Researcher: The target is an HD domain-containing protein from Mesorhizobium, possibly a single domain of it: MSIFYRAAKIAEQAHASQHDKTGGPYIDHCRRVVDAVETIDQKVVAYLHDVLEKSEGWSRAKLEEAGFGPTIAAAVDAMTRREGEDYFAFVRRAASNPLALPVKRADLADNIWQSKQIGASTAKYEEALRILDDEFTK

The starting minibinder is: MKVKLQIFVELIDRSGRKRSEFVPVEVEAADEEQKKRIEEINDNSWVKATELPDGSWELELRIRGREPRRKRSRDPRDTRTLSEFLKELLSQ

Predicted starting complex, target first:
């Protein structure tokens, strides 16, 4: 079974009843992030990037047990905000993981798009993108 | 034996819009060892399908650690073309 297929099914199940800011299925947010990144590993991380945050059944260790390996699991963990963590500290921590960085950039871009669809502020996400562009280029 | 796979395909239309799909294919494997090899290839590859001006599609198999391979098809979900990519890699 393809690593992409495993990641997609995990994300679909984890997000089955969840919606993004636009009211659409949360899995569609994940797919848009997948489409915005280039490498195999980036696309797998993109599918899984909110699984630890939005699902009770998953952990970094469980991702490794599911066959994704330590590099992908670490990147998904880096994409997961910790309890009480300052948002911009989280952004910098995610950006410090080389595999997570392009996924976080795509995730922020999608959140900006979603916010625009509902007339919500994009300021937080735009500042996060500026941090990535100024401090973590490439 | 028949190996049933899901091939990850990213479609890029002429406007540049992207979407991803899984396309089911079947590939013949001579034995269990060859089956494991094809599954490993599938784990390390994906297809980029780009729509051309004439309405056909360029399918590019991208595989970790190897040069990309290209085929042309009238259908970006053409299971024959997709299975041929995998069969050709088994020959190497």
């Amino acid at each position: 079974m393809s690593i992409f297929y495993r990641a997609a099914k995990i994300a679909e199940q984890a997000h089955a009843s969840q919606h993004d800011k636009t009211g659409g299925p949360y899995i569609d947010h994940c797919r848009r992030v997948v489409d915005a990144v280039e490498t195999i590993d980036q696309k797998v991380v993109a599918y899984l990037h909110d699984v630890l945050e939005k699902s009770e059944g998953w952990s970094r260790a469980k991702l490794e047990e599911a066959g994704f390996g330590p590099t992908i699991a670490a990147a998904v963990d880096a994409m997961t905000r910790r309890e009480g963590e300052d948002y911009f500290a989280f952004v910098r921590r995610a950006a410090s993981n080389p595999l997570a960085l392009p996924v976080k950039r795509a995730d922020l871009a999608d959140n900006i798009w979603q916010s625009k669809q509902i007339g919500a502020s994009t300021a937080k996400y735009e500042e996060a993108l500026r941090i990535l562009d100024d401090e973590f280029t490439k | 034996m028949k190996v049933k796979l899901q091939i990850f395909v990213e479609l890029i239309d002429r406007s540049g819009r992207k979407r991803s799909e899984f396309v089911p294919v079947e590939v013949e494997a001579a034995d269990e060892e060859q089956k494991k090899r094809i599954e490993e290839i599938n784990d390390n590859s994906w297809v980029k399908a780009t729509e051309l001006p004439d309405g056909s599609w360029e399918l590019e198999l991208r595989i970790r650690g190897r040069e990309p391979r290209r085929k042309r098809s009238r259908d970006p979900r053409d299971t024959r073309t997709l299975s041929e990519f995998l069969k050709e890699l088994l020959s190497q």

Modeller: Every structure and binding outcome here is a prediction, with no experimental measurement behind it.

Researcher: The first round changes the binder's aspartate 43 to lysine. This first-helix aspartate hydrogen-bonds to the backbone of target Ile3. What is the predicted consequence for binding?

Modeller: Decline, and a large one. No reliable bound arrangement emerges. Lysine probably cannot accept the backbone hydrogen bond, and its positive charge may be unwelcome near target Arg6. The starting design remains the parent sequence.

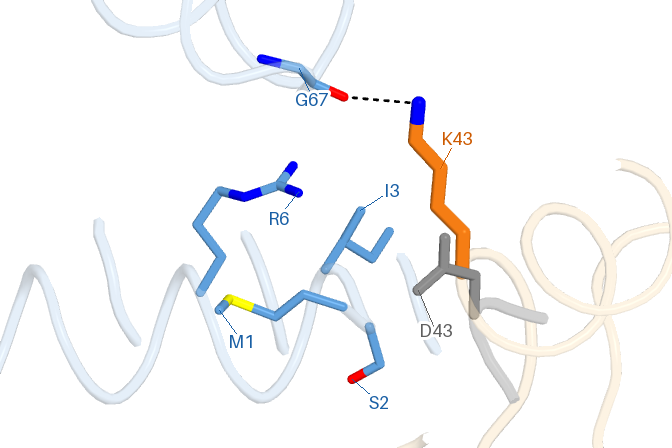
Aspartate 43 to lysine near target Ser2, Ile3 and Arg6, with the old side chain gray, the new one orange and target residues blue. Here and below, any dashes link polar atoms that lie close in one sampled model; the text counts only contacts that most of the models share.

Researcher: What happens to binding with tryptophan 46 to phenylalanine? The tryptophan, on the third strand, rests against target Phe4, Ile40 and Lys43.

Modeller: It is predicted to go up. Phenylalanine keeps all three partners, and binder Lys48 gains a salt bridge to target Glu38. The smaller ring may fit this largely nonpolar patch more comfortably. This becomes the parent sequence.

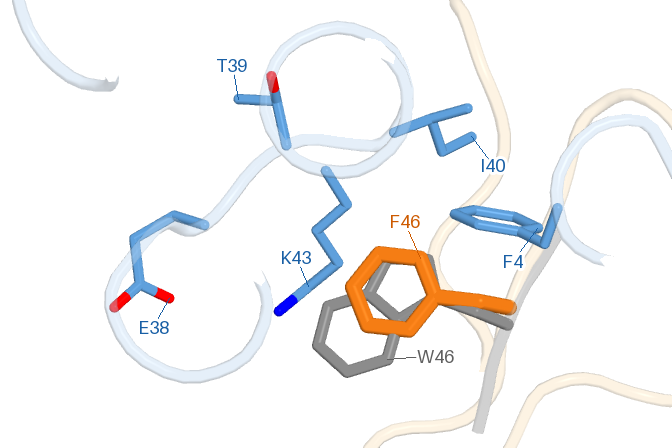
Tryptophan 46 to phenylalanine, with target Phe4, Glu38, Ile40 and Lys43.

Researcher: Take arginine 19 to valine together with phenylalanine 46 to tryptophan. Arg19, on the second strand, grazes target Asp35, while Phe46 has the partners you just named. Is this a worse binder than the parent sequence?

Modeller: Yes, it is expected to bind far worse. Val19 has no lasting contact. Trp46 leaves target Phe4 and leans on Glu38, hydrogen-bonding to its backbone. Binder Lys18 and Lys48 lose their salt bridges to Glu38, though binder Arg62 gains one. This agrees with the earlier preference for phenylalanine, but the valine may contribute. Neither is kept.

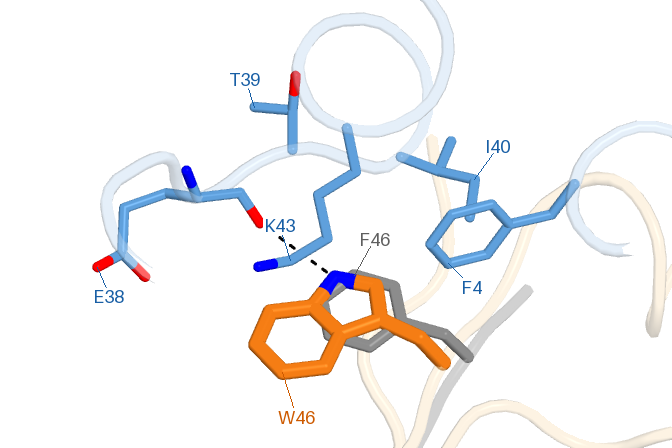
Phenylalanine 46 to tryptophan, with target Phe4, Glu38, Ile40 and Lys43.

Researcher: Next is phenylalanine 22 to tyrosine, on the second strand, where the ring lies against target Phe4, Tyr5 and Ala8. Your prediction?

Modeller: Decline, a steep one. Tyrosine hydrogen-bonds to the Phe4 backbone but loses Ala8. Three other contacts go too: binder Gln6 with target Tyr5, binder Phe8 with target Tyr47, and binder Asp43 with target Ile3. Accommodating the hydroxyl seems to shift the binder, so Phe22 stays.

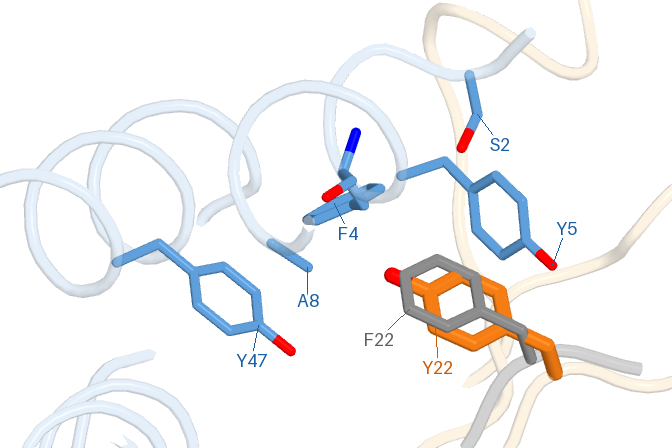
Phenylalanine 22 to tyrosine, with target Phe4, Tyr5 and Ala8.

Researcher: Binder Glu10, on the first strand, forms a salt bridge with target Lys43 but sits near the like charges of target Asp35 and Glu38. What does glutamate 10 to tyrosine do to binding?

Modeller: It likely drops sharply. Tyrosine lies against Asp35 and Lys43 and hydrogen-bonds to Glu38 and the Asp35 backbone, so the contacts alone don't explain the result. The salt bridge is gone, and a bulky ring may suit this charged spot poorly. The parent sequence stands.

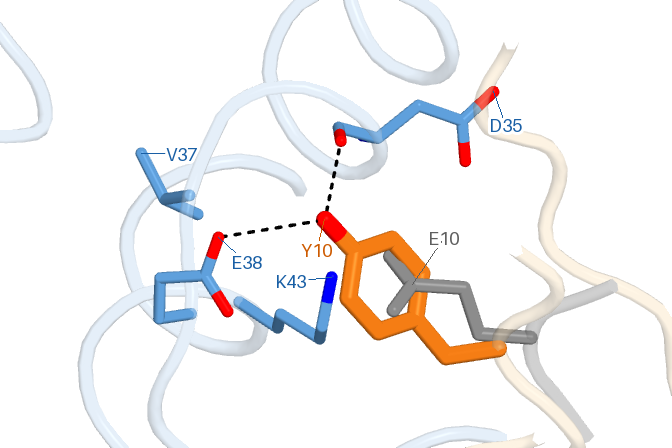
Glutamate 10 to tyrosine, with target Asp35, Glu38 and Lys43.

Researcher: Asn42, in the binder's first helix, only brushes target Ser2. Is binding worse after asparagine 42 to aspartate?

Modeller: No, it is predicted to be better. Aspartate still only brushes Ser2, while binder Phe8 gains contact with target Val34. The local contacts offer no clear cause, though a small adjustment in how the binder sits is possible. Asp42 joins Phe46 in the parent sequence.

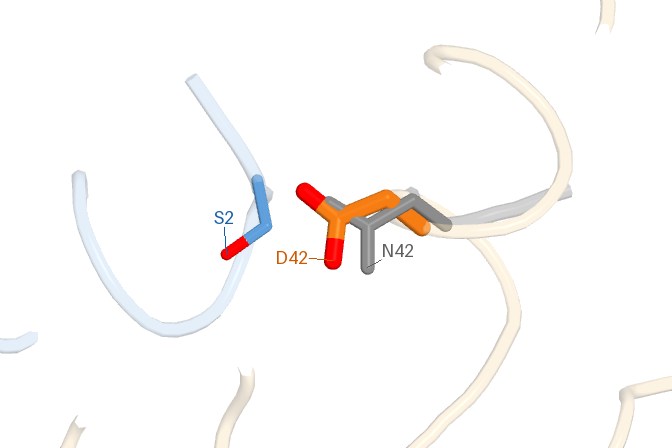
Asparagine 42 to aspartate, beside target Ser2.

Researcher: Now arginine 64 to tyrosine. This loop residue lies along target Ile40 and forms a salt bridge with target Asp41. What is the expected effect?

Modeller: Decline, by a wide margin. Tyrosine hardly reaches Ile40 and loses the salt bridge, although binder Asp42 settles against target Ser2. Arginine probably suits the site by offering both a long nonpolar stem and a charged tip. It stays.

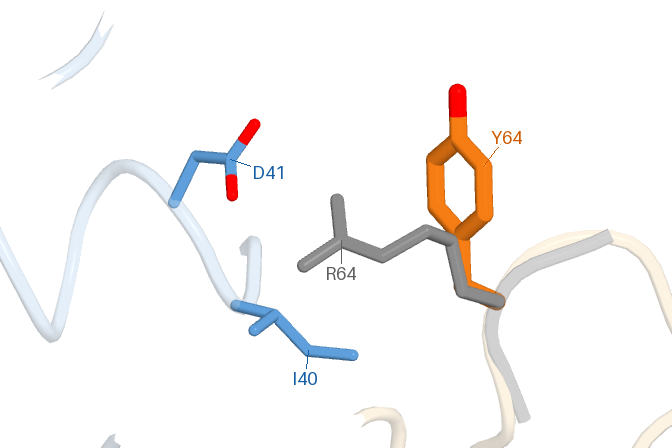
Arginine 64 to tyrosine, with target Ile40 and Asp41.

Researcher: And what happens with arginine 64 to methionine, starting from those same two contacts?

Modeller: Predicted binding falls a long way again. Methionine preserves the contact with target Ile40 but cannot pair with Asp41. Both replacements lose that salt bridge, which suggests that the charge matters and nonpolar contact alone is insufficient. Arg64 is retained.

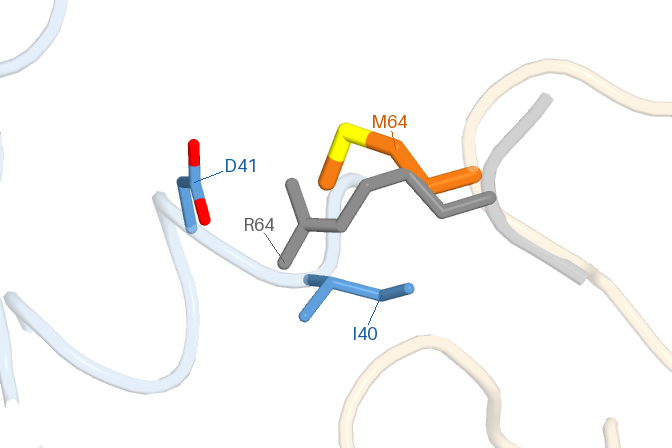
Arginine 64 to methionine, with target Ile40 and Asp41.

Researcher: Ser20, on the binder's second strand, hydrogen-bonds to target Asp35. Does serine 20 to phenylalanine make a worse binder?

Modeller: Yes, a much worse one in the prediction. The ring touches target Arg31, Val34, Asp35 and Tyr47, but the hydrogen bond disappears and binder Phe8 loses Tyr47. The new ring may crowd out an existing one, so the serine is kept.

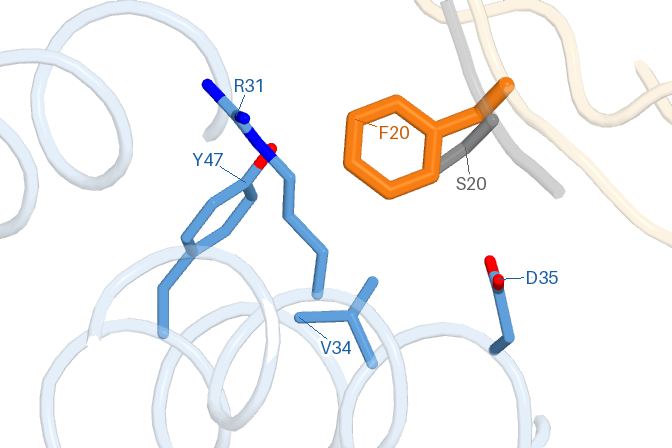
Serine 20 to phenylalanine, with target Arg31, Val34, Asp35 and Tyr47.

Researcher: This round pairs phenylalanine 8 to tyrosine with arginine 19 to tyrosine. Phe8, on the first strand, contacts target Phe4, Val34, Lys43 and Tyr47, and Arg19 skims target Asp35. A verdict on the modelled effect?

Modeller: Decline, and it is severe. Tyr8 keeps only Phe4 and Tyr47, Tyr19 still skims Asp35, and binder Lys18 loses its salt bridge to target Glu38. A hydroxyl may fit poorly in the space Phe8 fills, but the two replacements cannot be separated. Both are dropped.

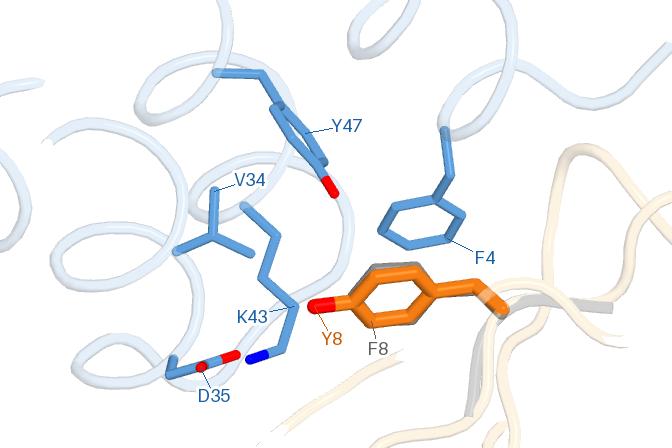
Phenylalanine 8 to tyrosine, with target Phe4, Val34, Lys43 and Tyr47.

Researcher: What happens with arginine 19 to aspartate plus aspartate 43 to histidine? Arg19 has its faint contact with target Asp35. In this parent sequence, Asp43 bonds to the target's Ile3 backbone and forms a salt bridge with its Arg6.

Modeller: Binding likely goes down. Asp19 puts a negative charge beside Asp35, and His43 merely rests on Ile3, losing both polar interactions. Binder Asp42 gains a hydrogen bond to the target's Ser2 backbone, but binder Phe8 loses target Lys43. Either replacement could be responsible, and neither is carried forward.

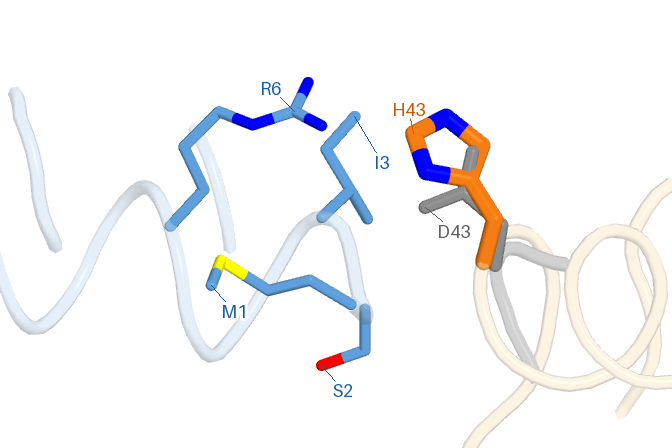
Aspartate 43 to histidine, with target Ser2, Ile3 and Arg6.

Researcher: Consider glutamine 6 to isoleucine with serine 20 to lysine. Gln6, on the first strand, lies against target Tyr5, and Ser20 bonds to target Asp35. Is this worse than the parent sequence?

Modeller: Yes, predicted binding is far worse, with no trustworthy placement on the target. Lysine might seem a natural partner for Asp35, but it could be too long for this position. The isoleucine may also be at fault. The parent sequence is unchanged.

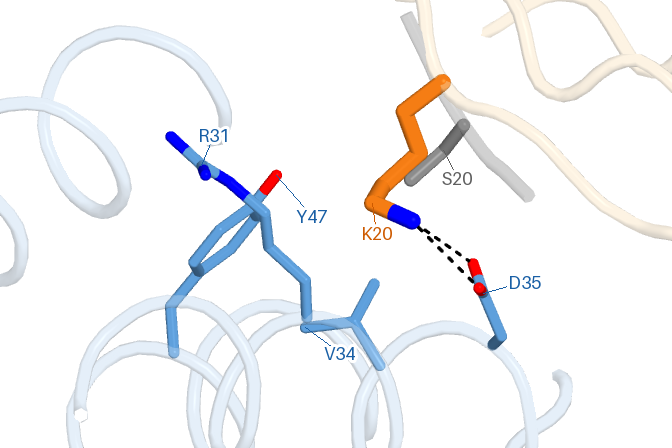
Serine 20 to lysine, with target Arg31, Val34, Asp35 and Tyr47.

Researcher: Then aspartate 75 to asparagine, in a binder loop with no persistent target contact. The predicted change?

Modeller: None, or close to it. Asparagine also stays clear of the target, although binder Asp42 comes to rest on target Ser2. This charge is probably too remote to matter much. The replacement is not adopted.

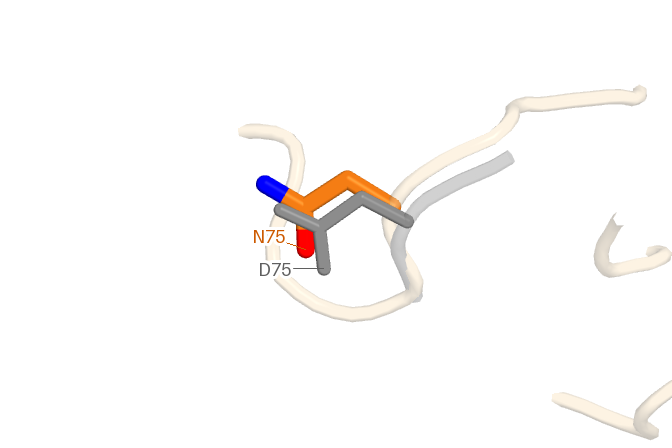
Aspartate 75 to asparagine, with no target residue near enough to show.

Researcher: Asn44, in the binder's first helix, lightly touches target Ile40. How does binding respond to asparagine 44 to tyrosine?

Modeller: It is expected to weaken. Tyrosine lies against target Ile3, and binder Asp43 gains a backbone-to-backbone hydrogen bond with that residue. However, binder Phe8 loses target Val34 and binder Arg64 loses target Ile40. The ring may tilt the binder toward one edge of the site at the other's expense. Asn44 stays.

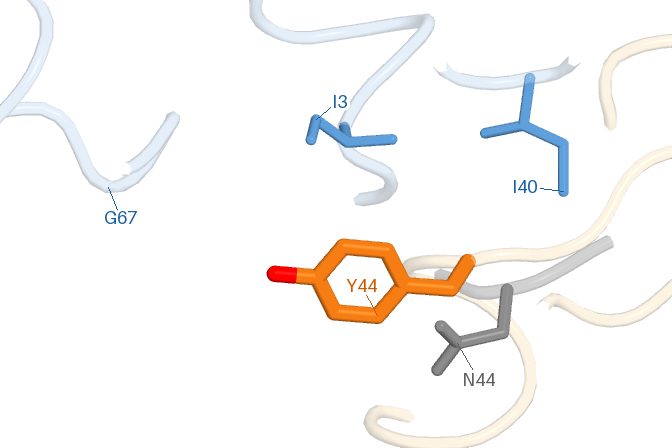
Asparagine 44 to tyrosine, with target Ile3 and Ile40.

Researcher: Is the binder worse after phenylalanine 8 to aspartate and serine 20 to arginine? Phe8 sits among target Phe4, Val34, Lys43 and Tyr47, and Ser20 bonds to target Asp35.

Modeller: Yes, it is modelled as much worse, and no dependable complex forms. Aspartate puts a charge where a nonpolar ring fitted, and arginine puts a long chain where a short one sufficed. Either could plausibly disrupt the interface, and both are discarded.

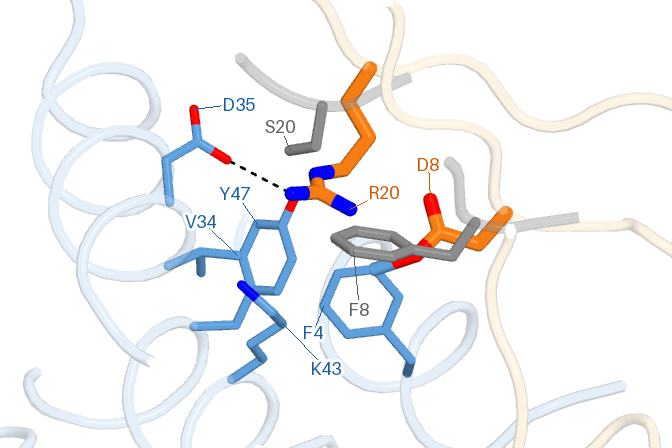
Phenylalanine 8 to aspartate and serine 20 to arginine, with target Phe4, Val34, Asp35, Lys43 and Tyr47.

Researcher: Now aspartate 42 to leucine with aspartate 43 to glutamate. Asp42 grazes target Ser2, and Asp43 engages the target's Ile3 backbone and Arg6. Your prediction?

Modeller: Decline. Leu42 still grazes Ser2, and Glu43 keeps both polar interactions while also resting on Ile3, so the local contacts don't account for it. Binder Phe8 does lose target Val34, the contact that arrived with Asp42, but neither replacement can be singled out. Both aspartates remain.

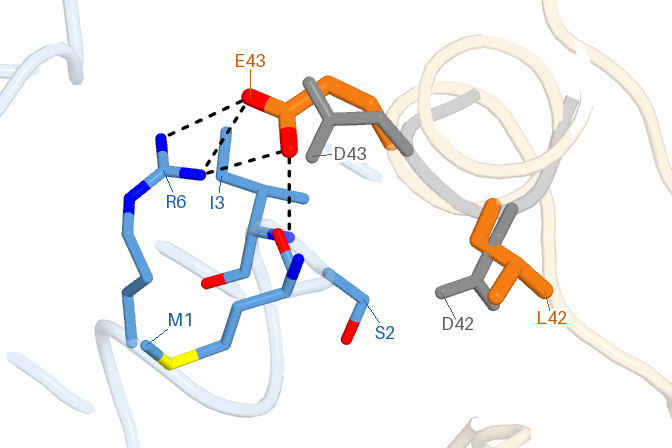
Aspartate 42 to leucine and aspartate 43 to glutamate, with target Ser2, Ile3 and Arg6.

Researcher: What happens with glutamate 10 to glutamine and serine 91 to alanine? Glu10 pairs with target Lys43 but lies near the negative charge of target Asp35. Ser91, in the second helix, makes no regular target contact.

Modeller: Binding likely goes up. Gln10 gives up the salt bridge and hydrogen-bonds to the Asp35 backbone, Ala91 stays off the target, and binder Lys18 loses its salt bridge to target Glu38. Glutamine may relieve repulsion without the bulk that tyrosine brought, though the alanine could contribute indirectly. Both are kept.

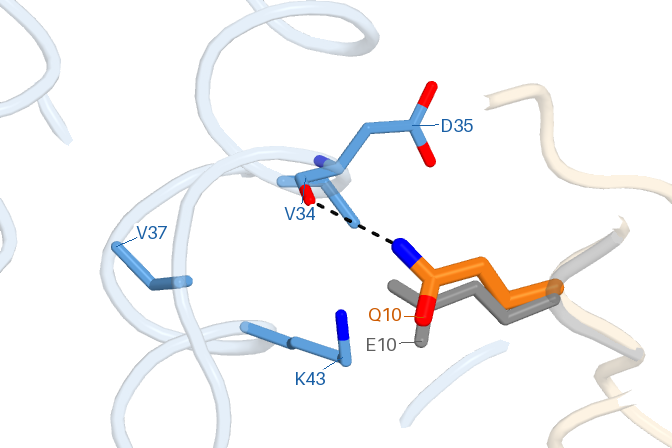
Glutamate 10 to glutamine, with target Val34, Asp35 and Lys43.

Researcher: Which design is best overall?

Modeller: That one, carrying Gln10, Asp42, Phe46 and Ala91. It is predicted to bind far better than the starting design, with a confidently modelled interface. Its sequence is: MKVKLQIFVQLIDRSGRKRSEFVPVEVEAADEEQKKRIEEIDDNSFVKATELPDGSWELELRIRGREPRRKRSRDPRDTRTLSEFLKELLAQ

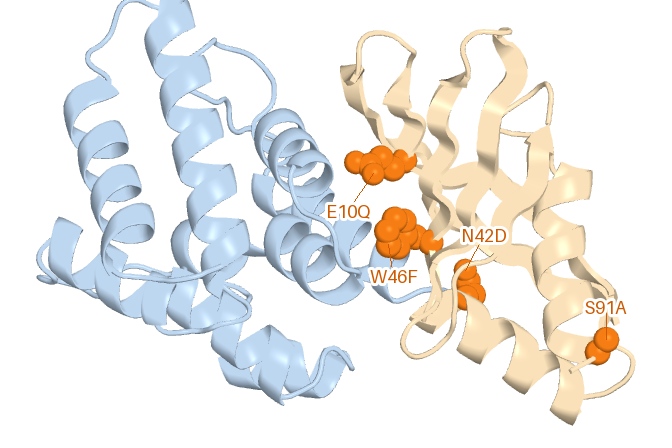
The final complex, with the target pale blue, the binder pale orange and side chains that differ from the start as orange spheres.

Researcher: What does this target want from a binder?

Modeller: The predictions favor phenylalanines at binder positions 8, 22 and 46, surrounding target Phe4 and reaching its Tyr5, Ala8, Val34, Ile40, Lys43 and Tyr47. Around that core they favor specific polar partners: Asp43 for the target's Ile3 backbone, Arg64 for its Ile40 and Asp41, and a small Ser20 for its Asp35. Binder Asp42 beside target Ser2 is also preferred, as is a neutral Gln10 near Asp35, though glutamine was only assessed alongside Ala91. Binder Gln6, Lys18 and Lys48 add contacts with target Tyr5, Asp35 and Glu38, respectively.

The predictions argue against enlarging the core rings or making them more polar, adding bulk at 20, placing tyrosine at 10 or 44, reversing the charge at 43 and removing it at 64. On this surface, extra contacts at one position often come at the cost of established ones nearby.